Interviewer: What surface does the binder cover?

Designer: A patch of Bacteroidaceae dihydroneopterin aldolase, where a strand and a loop present aromatic rings beside helices rich in charged side chains. Both the structures and the effects of mutations are computed, not measured.

Interviewer: The target sequence is: MKATDMYIIMKGIKLYAFHGVMEQERKIGANFIIDIKIKTDFSKAAISDSLEETISYADIFNDIRKEMEIPSQLLENVCQRICNRLFLSYSTIEYINIRLFKENPPMNSNSDTVGVEMNYER

Our starting minibinder, 81 residues long, is: SLEVEREAERILEEAELEVESELALEMIRAMIEQYKLGLMTESLLRQFRKGFSEKFEDDPVAQEYAERIYQIILEDVRANQ

Here is the predicted structure of the unmutated complex.
């Protein structure tokens, strides 16, 4: 029995942040939702039950939160920064799929959710 | 802490009676919610304060309520770092 294509998945990460092209968006902020799927070989951790053989969800969350606390105009730029940080921090990451959505801004109760999805290879 | 959460909610209840701007109230609710979820940091709190102060510079009633909530949350965040 041999594992192929192993992913750490974090879905529905909700963070309040101040990203936006318009100055008003950067003043009032909005809720964002992040889905992230990280390809990394944790086959040893699956056998050994050792945290050292995989990447901690808590560490990934903190890395995402730190980048989300830095305002950007473009969601594409936010995704780039998050993925750059993750690739630099964890040498075993092979691929990242990230989706970043902006929920209704506080100003508009009828706004759609908008977002970007990006795929990164090492 | 639970005491800070209760006090922030009490101040919000007062603000709901006194503040006319629904947008201001929504920002205050968002700040309290981030704190209640354990997601508030001093950096994020400063961003809330700055954005609120700039957006509602002409609304001193809203500013006063936001500042009261900011101060009690800031004290708790710093105490638990």
């Amino acid at each position: 029995m041999k594992a192929t294509d192993m992913y750490i998945i974090m879905k529905g990460i909700k963070l309040y942040a101040f990203h936006g092209v318009m100055e008003q968006e950067r003043k009032i902020g909005a809720n964002f939702i992040i889905d992230i799927k990280i390809k990394t070989d944790f086959s040893k951790a699956a056998i050994s039950d050792s945290l050292e053989e995989t990447i901690s969800y808590a560490d990934i969350f903190n890395d995402i939160r730190k980048e989300m606390e830095i305002p950007s105009q473009l969601l594409e730029n936010v995704c780039q920064r998050i993925c750059n940080r993750l690739f630099l921090s964890y040498s075993t990451i092979e691929y990242i799929n990230i989706r970043l959505f902006k929920e209704n801004p506080p100003m508009n109760s009828n706004s759609d959710t908008v977002g970007v999805e990006m795929n990164y290879e090492r | 802490s639970l005491e800070v959460e209760r006090e922030a909610e009490r101040i919000l209840e007062e603000a709901e009676l006194e503040v006319e701007s629904e947008l201001a109230l929504e920002m205050i609710r968002a700040m309290i919610e981030q704190y209640k979820l354990g997601l508030m940091t001093e950096s994020l709190l400063r961003q809330f304060r700055k954005g609120f102060s700039e957006k509602f510079e002409d609304d001193p009633v809203a500013q006063e309520y936001a500042e009261r909530i900011y101060q009690i949350i800031l004290e708790d965040v710093r105490a638990n770092q």

The first round pairs M27Y with Q47H. Binder Met27 touches target Ile28, while binder Gln47 meets target Phe18 and Pro71 and hydrogen-bonds to the Glu69 backbone. How does the variant bind?

Designer: Far more weakly than the start, by prediction, with no reliable placement. Either new ring may fit poorly.

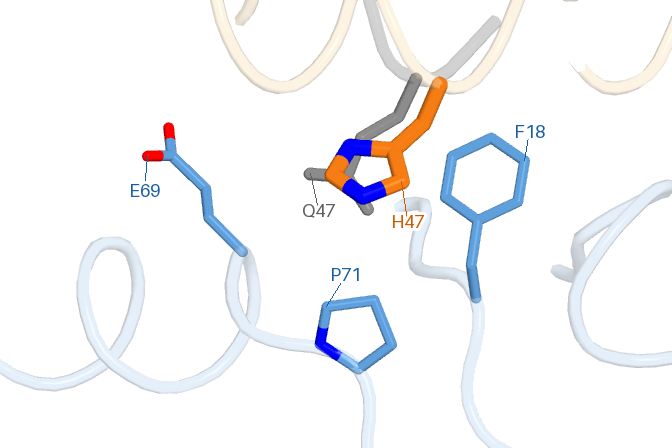
Q47H near target Phe18, Glu69 and Pro71, with the old side chain gray, the new one orange and target residues blue. Throughout, dashed lines are the polar contacts of just the one model drawn; the text follows the consensus of the predictions, so the two can differ.

Interviewer: Binder Thr41, in a loop, hydrogen-bonds to target Glu69, and binder Leu44 rests on target Phe18. Do T41K and L44S leave affinity intact?

Designer: No, predicted affinity drops sharply, and the pose is uncertain. Losing the threonine's hydrogen bond, the leucine's greasy contact or both could explain it.

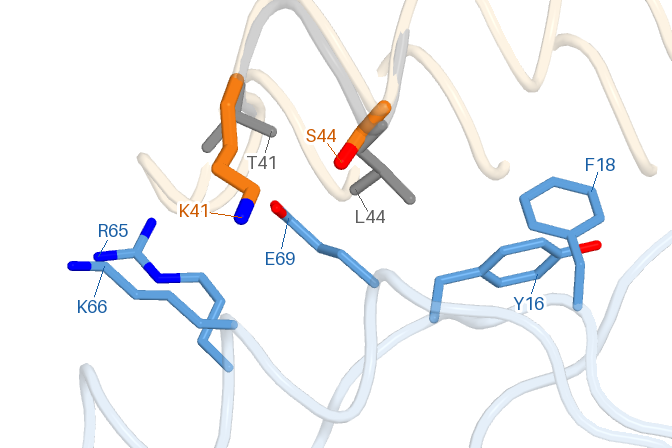
T41K and L44S overlaid on the earlier pose, with target Tyr16, Phe18, Arg65, Lys66 and Glu69.

Interviewer: So if I introduce Q47L alone, replacing the helix 3 glutamine against target Phe18, Pro71 and Glu69, does binding go down?

Designer: No, predicted binding goes up, and this becomes the current lead. Leucine gives up the hydrogen bond but keeps Phe18 and Pro71, whose nonpolar rings probably prefer a hydrocarbon neighbor.

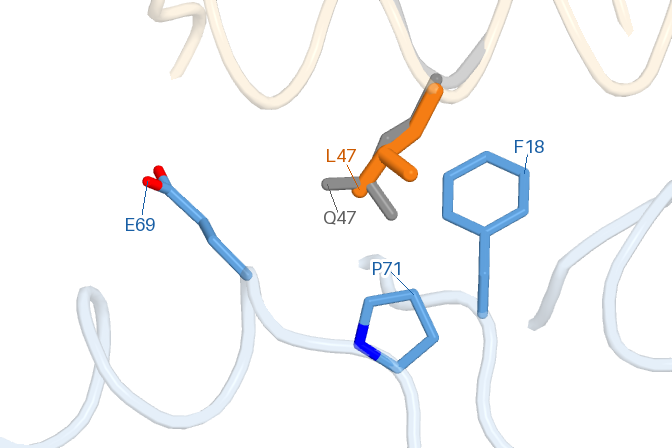
Q47L beside target Phe18, Glu69 and Pro71.

Interviewer: True or false: M27L with L47F, changing the contacts with target Ile28, Phe18 and Pro71, would boost affinity.

Designer: False; expected affinity falls far below the current lead's, with no dependable pose. Phenylalanine may be too bulky, or leucine may lack methionine's reach.

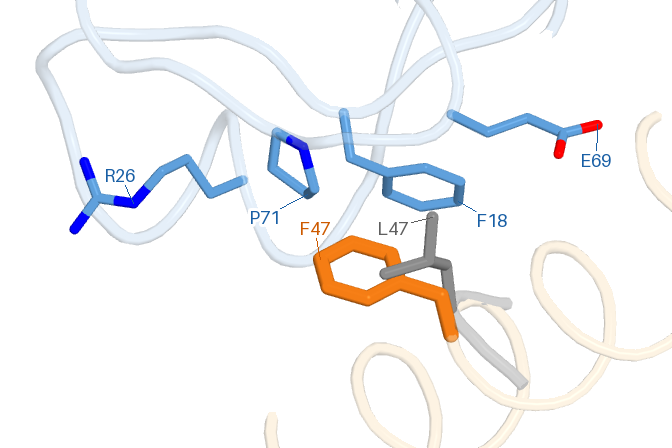
L47F overlaid on the earlier pose, with target Phe18, Arg26, Glu69 and Pro71.

Interviewer: Binder Gly51, in helix 3, only grazes target Lys27. Is binding lower or higher after G51A?

Designer: Much lower, as modelled. Alanine reaches target Phe18 and Lys27, but binder Leu44 loses Phe18. Even a methyl group may wedge the helix away.

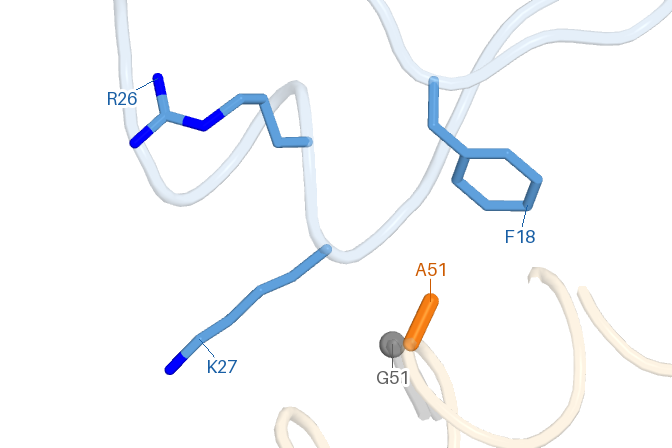
G51A beside target Phe18, Arg26 and Lys27.

Interviewer: L47P replaces the leucine lying on target Phe18 and Pro71. Keep or toss?

Designer: Toss; predicted binding is far worse, and no clear complex emerges. Proline lacks a backbone amide hydrogen and probably distorts helix 3.

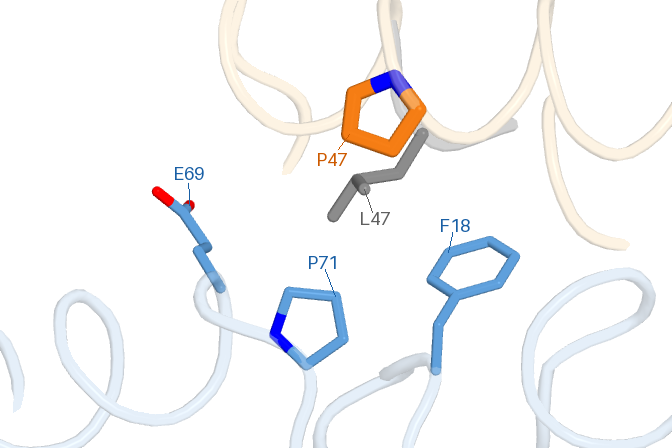
L47P overlaid on the earlier pose, with target Phe18, Glu69 and Pro71.

Interviewer: L47F changes that same leucine, now alongside E54Q, where the glutamate leans on target Lys27. How does this compare with the current lead?

Designer: It is predicted to bind far more weakly, with its placement unresolved. Both variants containing L47F fare badly, which suggests crowding, though neither isolates it.

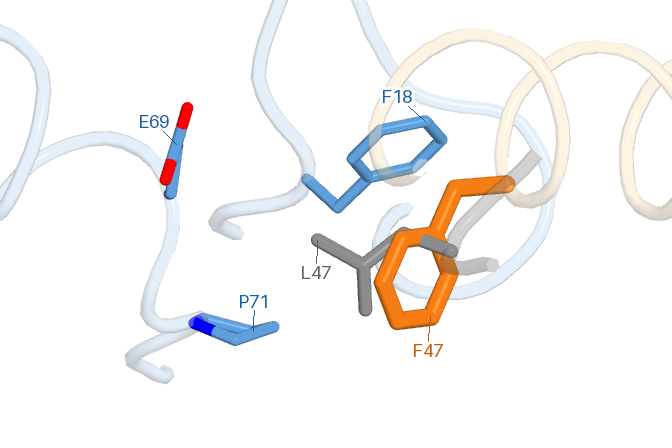
L47F beside target Phe18, Glu69 and Pro71.

Interviewer: Binder Leu39, in a loop, touches target Phe61, and binder Glu54 touches target Lys27. Does affinity survive L39Q with E54R?

Designer: No, computed affinity plunges, leaving no trustworthy pose. Glutamine may spoil a nonpolar contact, and arginine may repel the lysine.

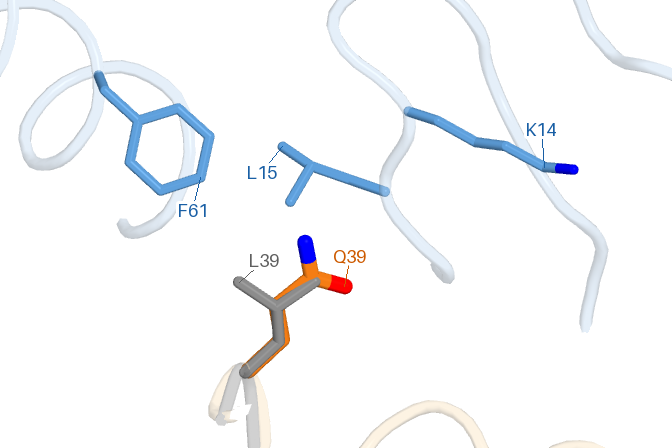
L39Q overlaid on the earlier pose, with target Lys14, Leu15 and Phe61.

Interviewer: If I introduce G51P at the glycine skimming target Lys27, does binding go down?

Designer: Yes, steeply, in the prediction. Proline contacts Lys27, and binder Glu54 trades its packing there for a salt bridge. Strain in the helix plausibly outweighs these additions.

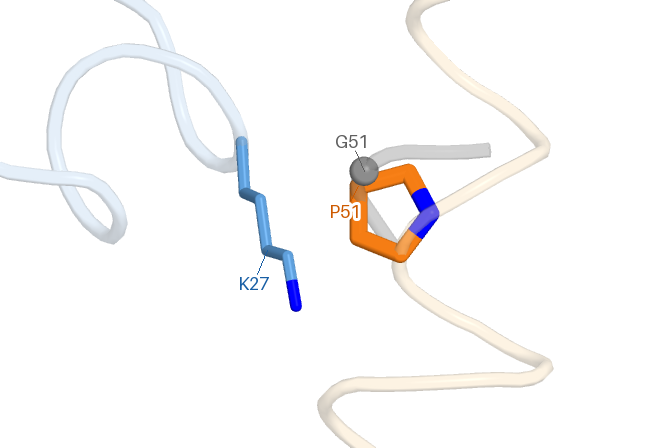
G51P beside target Lys27.

Interviewer: True or false: G51E, at that same spot near target Lys27, would raise affinity.

Designer: False; predicted affinity is far lower, with no settled pose. Despite the neighboring positive charge, there seems to be no room for glutamate.

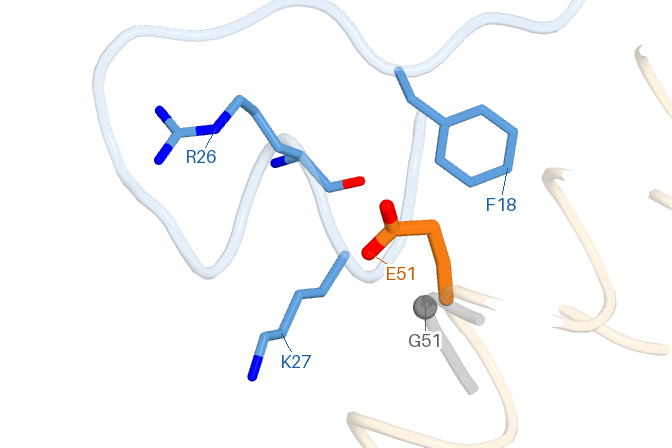
G51E beside target Phe18, Arg26 and Lys27.

Interviewer: Is binding lower or higher after L44A and G51S, at the leucine on target Phe18 and the glycine by target Lys27?

Designer: Far lower, by prediction, and the arrangement is unclear. Alanine may leave Phe18 uncovered, while serine may crowd the interface.

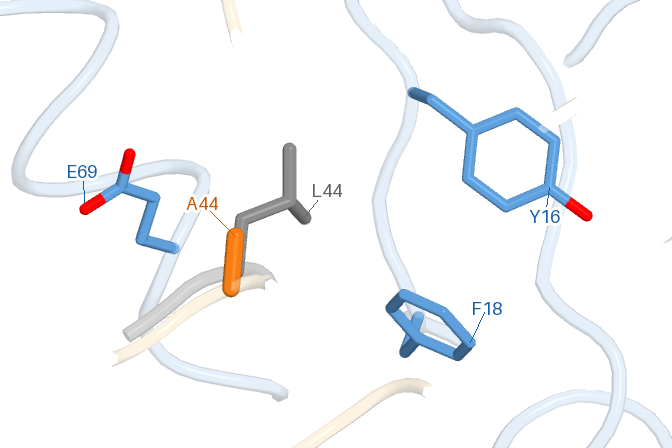
L44A overlaid on the earlier pose, with target Tyr16, Phe18 and Glu69.

Interviewer: Binder Gln34, in helix 2, lies against target Tyr16. Q34A: keep or toss?

Designer: Toss; modelled binding worsens greatly, with no convincing pose. Glutamine is polar, but its length probably covers the ring in a way alanine cannot.

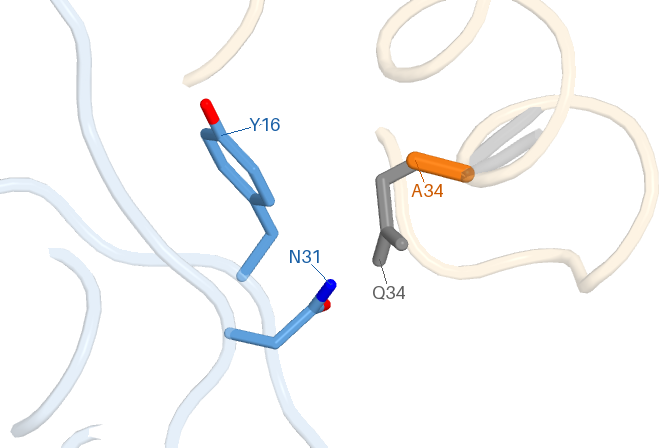
Q34A overlaid on the earlier pose, with target Tyr16 and Asn31.

Interviewer: L44F and E54D alter the residues touching target Phe18 and Lys27, respectively. Describe how that variant binds.

Designer: Much more weakly than the current lead, the prediction says, without placing it reliably. The ring could be too large, or aspartate too short.

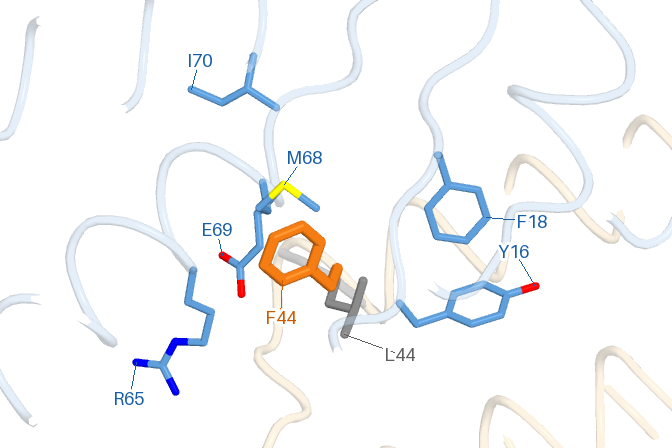
L44F overlaid on the earlier pose, with target Tyr16, Phe18, Arg65, Met68, Glu69 and Ile70.

Interviewer: Binder Ser43 brushes target Glu69, and binder Leu47 covers target Phe18 and Pro71. Do S43T and L47Q preserve affinity?

Designer: No, predicted affinity drops. Threonine settles against Glu69, while glutamine regains its backbone hydrogen bond but loses Pro71. Since L47Q undoes the earlier gain, it is the likelier cause.

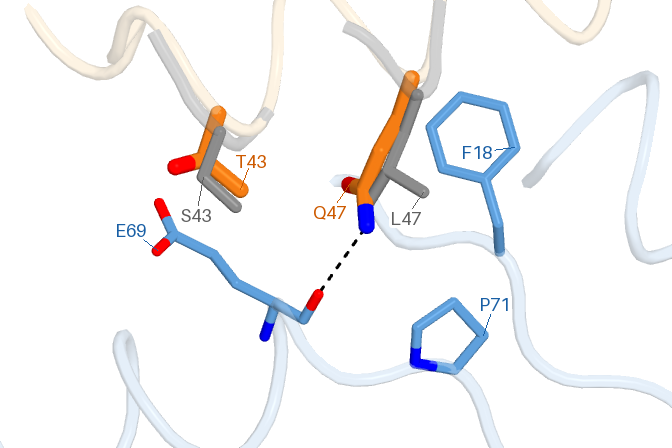
L47Q and S43T beside target Phe18, Glu69 and Pro71.

Interviewer: Now S43T, by target Glu69, comes with I28M. The binder's own Ile28, in helix 2, has no stable target contact. Does binding go down?

Designer: No, it is predicted to rise, and both mutations join the current lead. Threonine again meets Glu69, while methionine makes no lasting contact. The extra methyl may help, but neither mutation is tested alone.

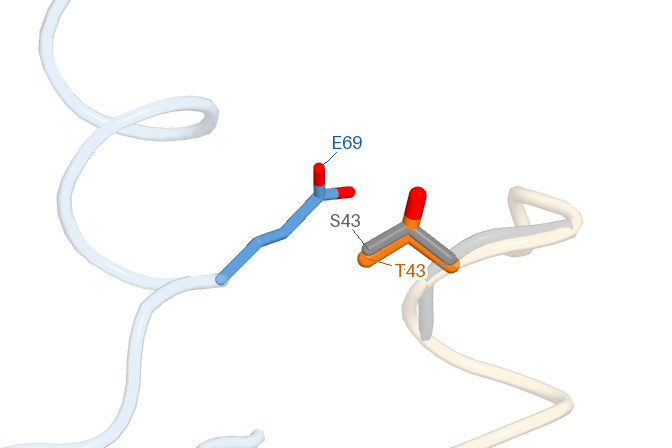
S43T beside target Glu69.

Interviewer: Binder Glu22 touches target Met107. Binder Lys55 hydrogen-bonds to target Gln24 and lies against it and Ile28. True or false: E22L with K55Y would boost affinity.

Designer: True, computed affinity rises, and both carry forward. Leucine has no steady target contact, but tyrosine spans target Glu23, Gln24, Lys27 and Ile28. Binder Glu54 gains a salt bridge to Lys27, and binder Phe56 reaches target Ile28. The broad ring may seat this region better, though E22L could contribute.

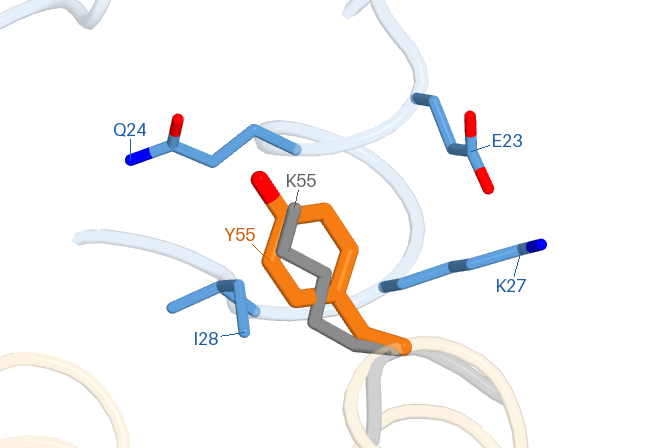
K55Y beside target Glu23, Gln24, Lys27 and Ile28.

Interviewer: Binder Glu75, in helix 4, has no persistent target contact. Is binding lower or higher after E75A?

Designer: Neither; predicted binding is essentially the same, so the current lead stays. Alanine makes no steady contact either, presumably being too distant.

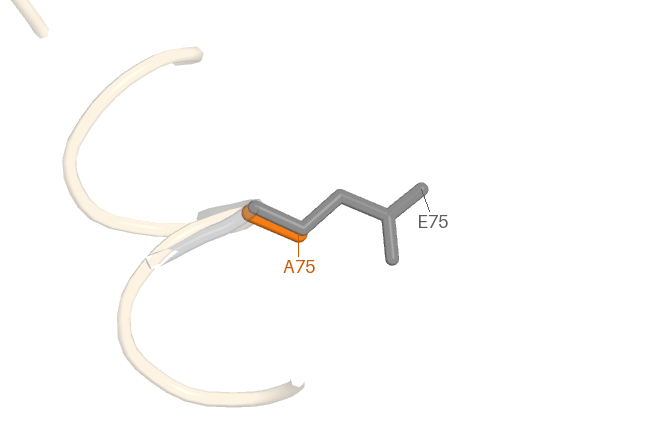
E75A, with no target residue close enough to draw.

Interviewer: L44I changes the leucine on target Phe18, and Y55F the tyrosine across target Glu23, Gln24, Lys27 and Ile28. Keep or toss?

Designer: Toss; expected binding worsens. Isoleucine touches target Glu69 instead of Phe18, binder Thr41 stops packing against Glu69, and phenylalanine misses Glu23. Either the altered branching or the missing hydroxyl could be responsible.

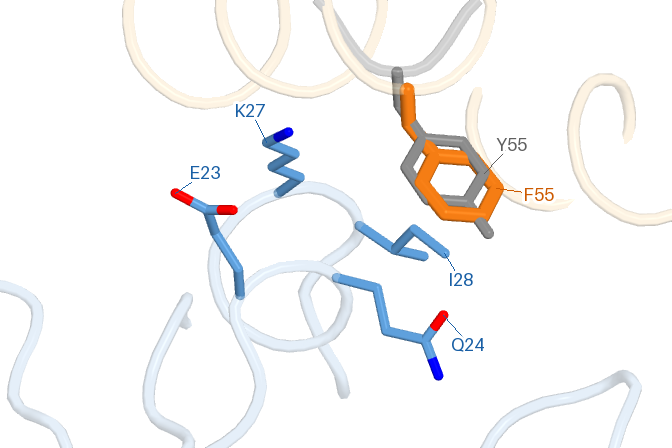
Y55F beside target Glu23, Gln24, Lys27 and Ile28.

Interviewer: Binder Phe48 sits against target Tyr16 and Phe18, and binder Phe56 against target Ile28. How does F48S with F56Y bind?

Designer: Far more weakly than the current lead, as predicted. Serine scarcely reaches Phe18, the new tyrosine loses Ile28, and binder Tyr55 loses target Glu23 and Lys27. Binder Leu22, Leu23 and Glu26 pick up target Met107, suggesting a shifted pose. The missing ring at 48 is a plausible but unproven cause.

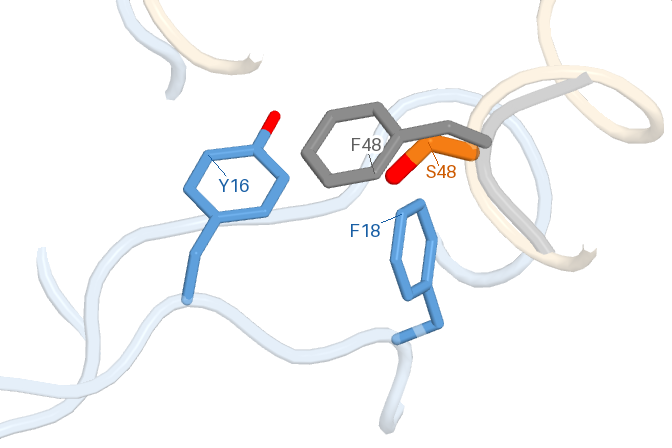
F48S beside target Tyr16 and Phe18.

Interviewer: Which design ranks best overall?

Designer: The one carrying E22L, I28M, S43T, Q47L and K55Y. It is predicted to bind far better than the start, with a confidently modelled interface. Its sequence is: SLEVEREAERILEEAELEVESLLALEMMRAMIEQYKLGLMTETLLRLFRKGFSEYFEDDPVAQEYAERIYQIILEDVRANQ

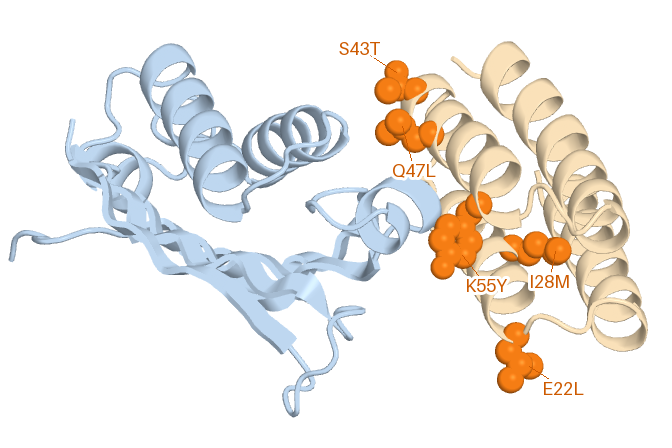
The final complex, with the target pale blue, the binder pale orange and side chains differing from the start as orange spheres.

Interviewer: What does this target want from a binder?

Designer: The predictions favor nonpolar cover for target Phe18 from binder Leu44, Leu47 and Phe48, with Leu47 also meeting target Pro71. Target Tyr16 takes binder Ala30, Phe48 and the long side chain of Gln34. Along the target helix bearing Lys27 and Ile28, the favored design offers an aromatic Tyr55, an acidic Glu54, and nonpolar Leu23, Met27 and Phe56. In the binder's loop, Leu39 covers target Phe61 and Thr41 hydrogen-bonds to target Glu69.

They also favor keeping glycine at binder position 51, where every replacement tried fares much worse. Avoid proline or glutamine at 47 and alanine at 34. Rings at 47, replacements for Leu44 and a small residue at 48 look unfavorable too, though that evidence comes only from paired mutations.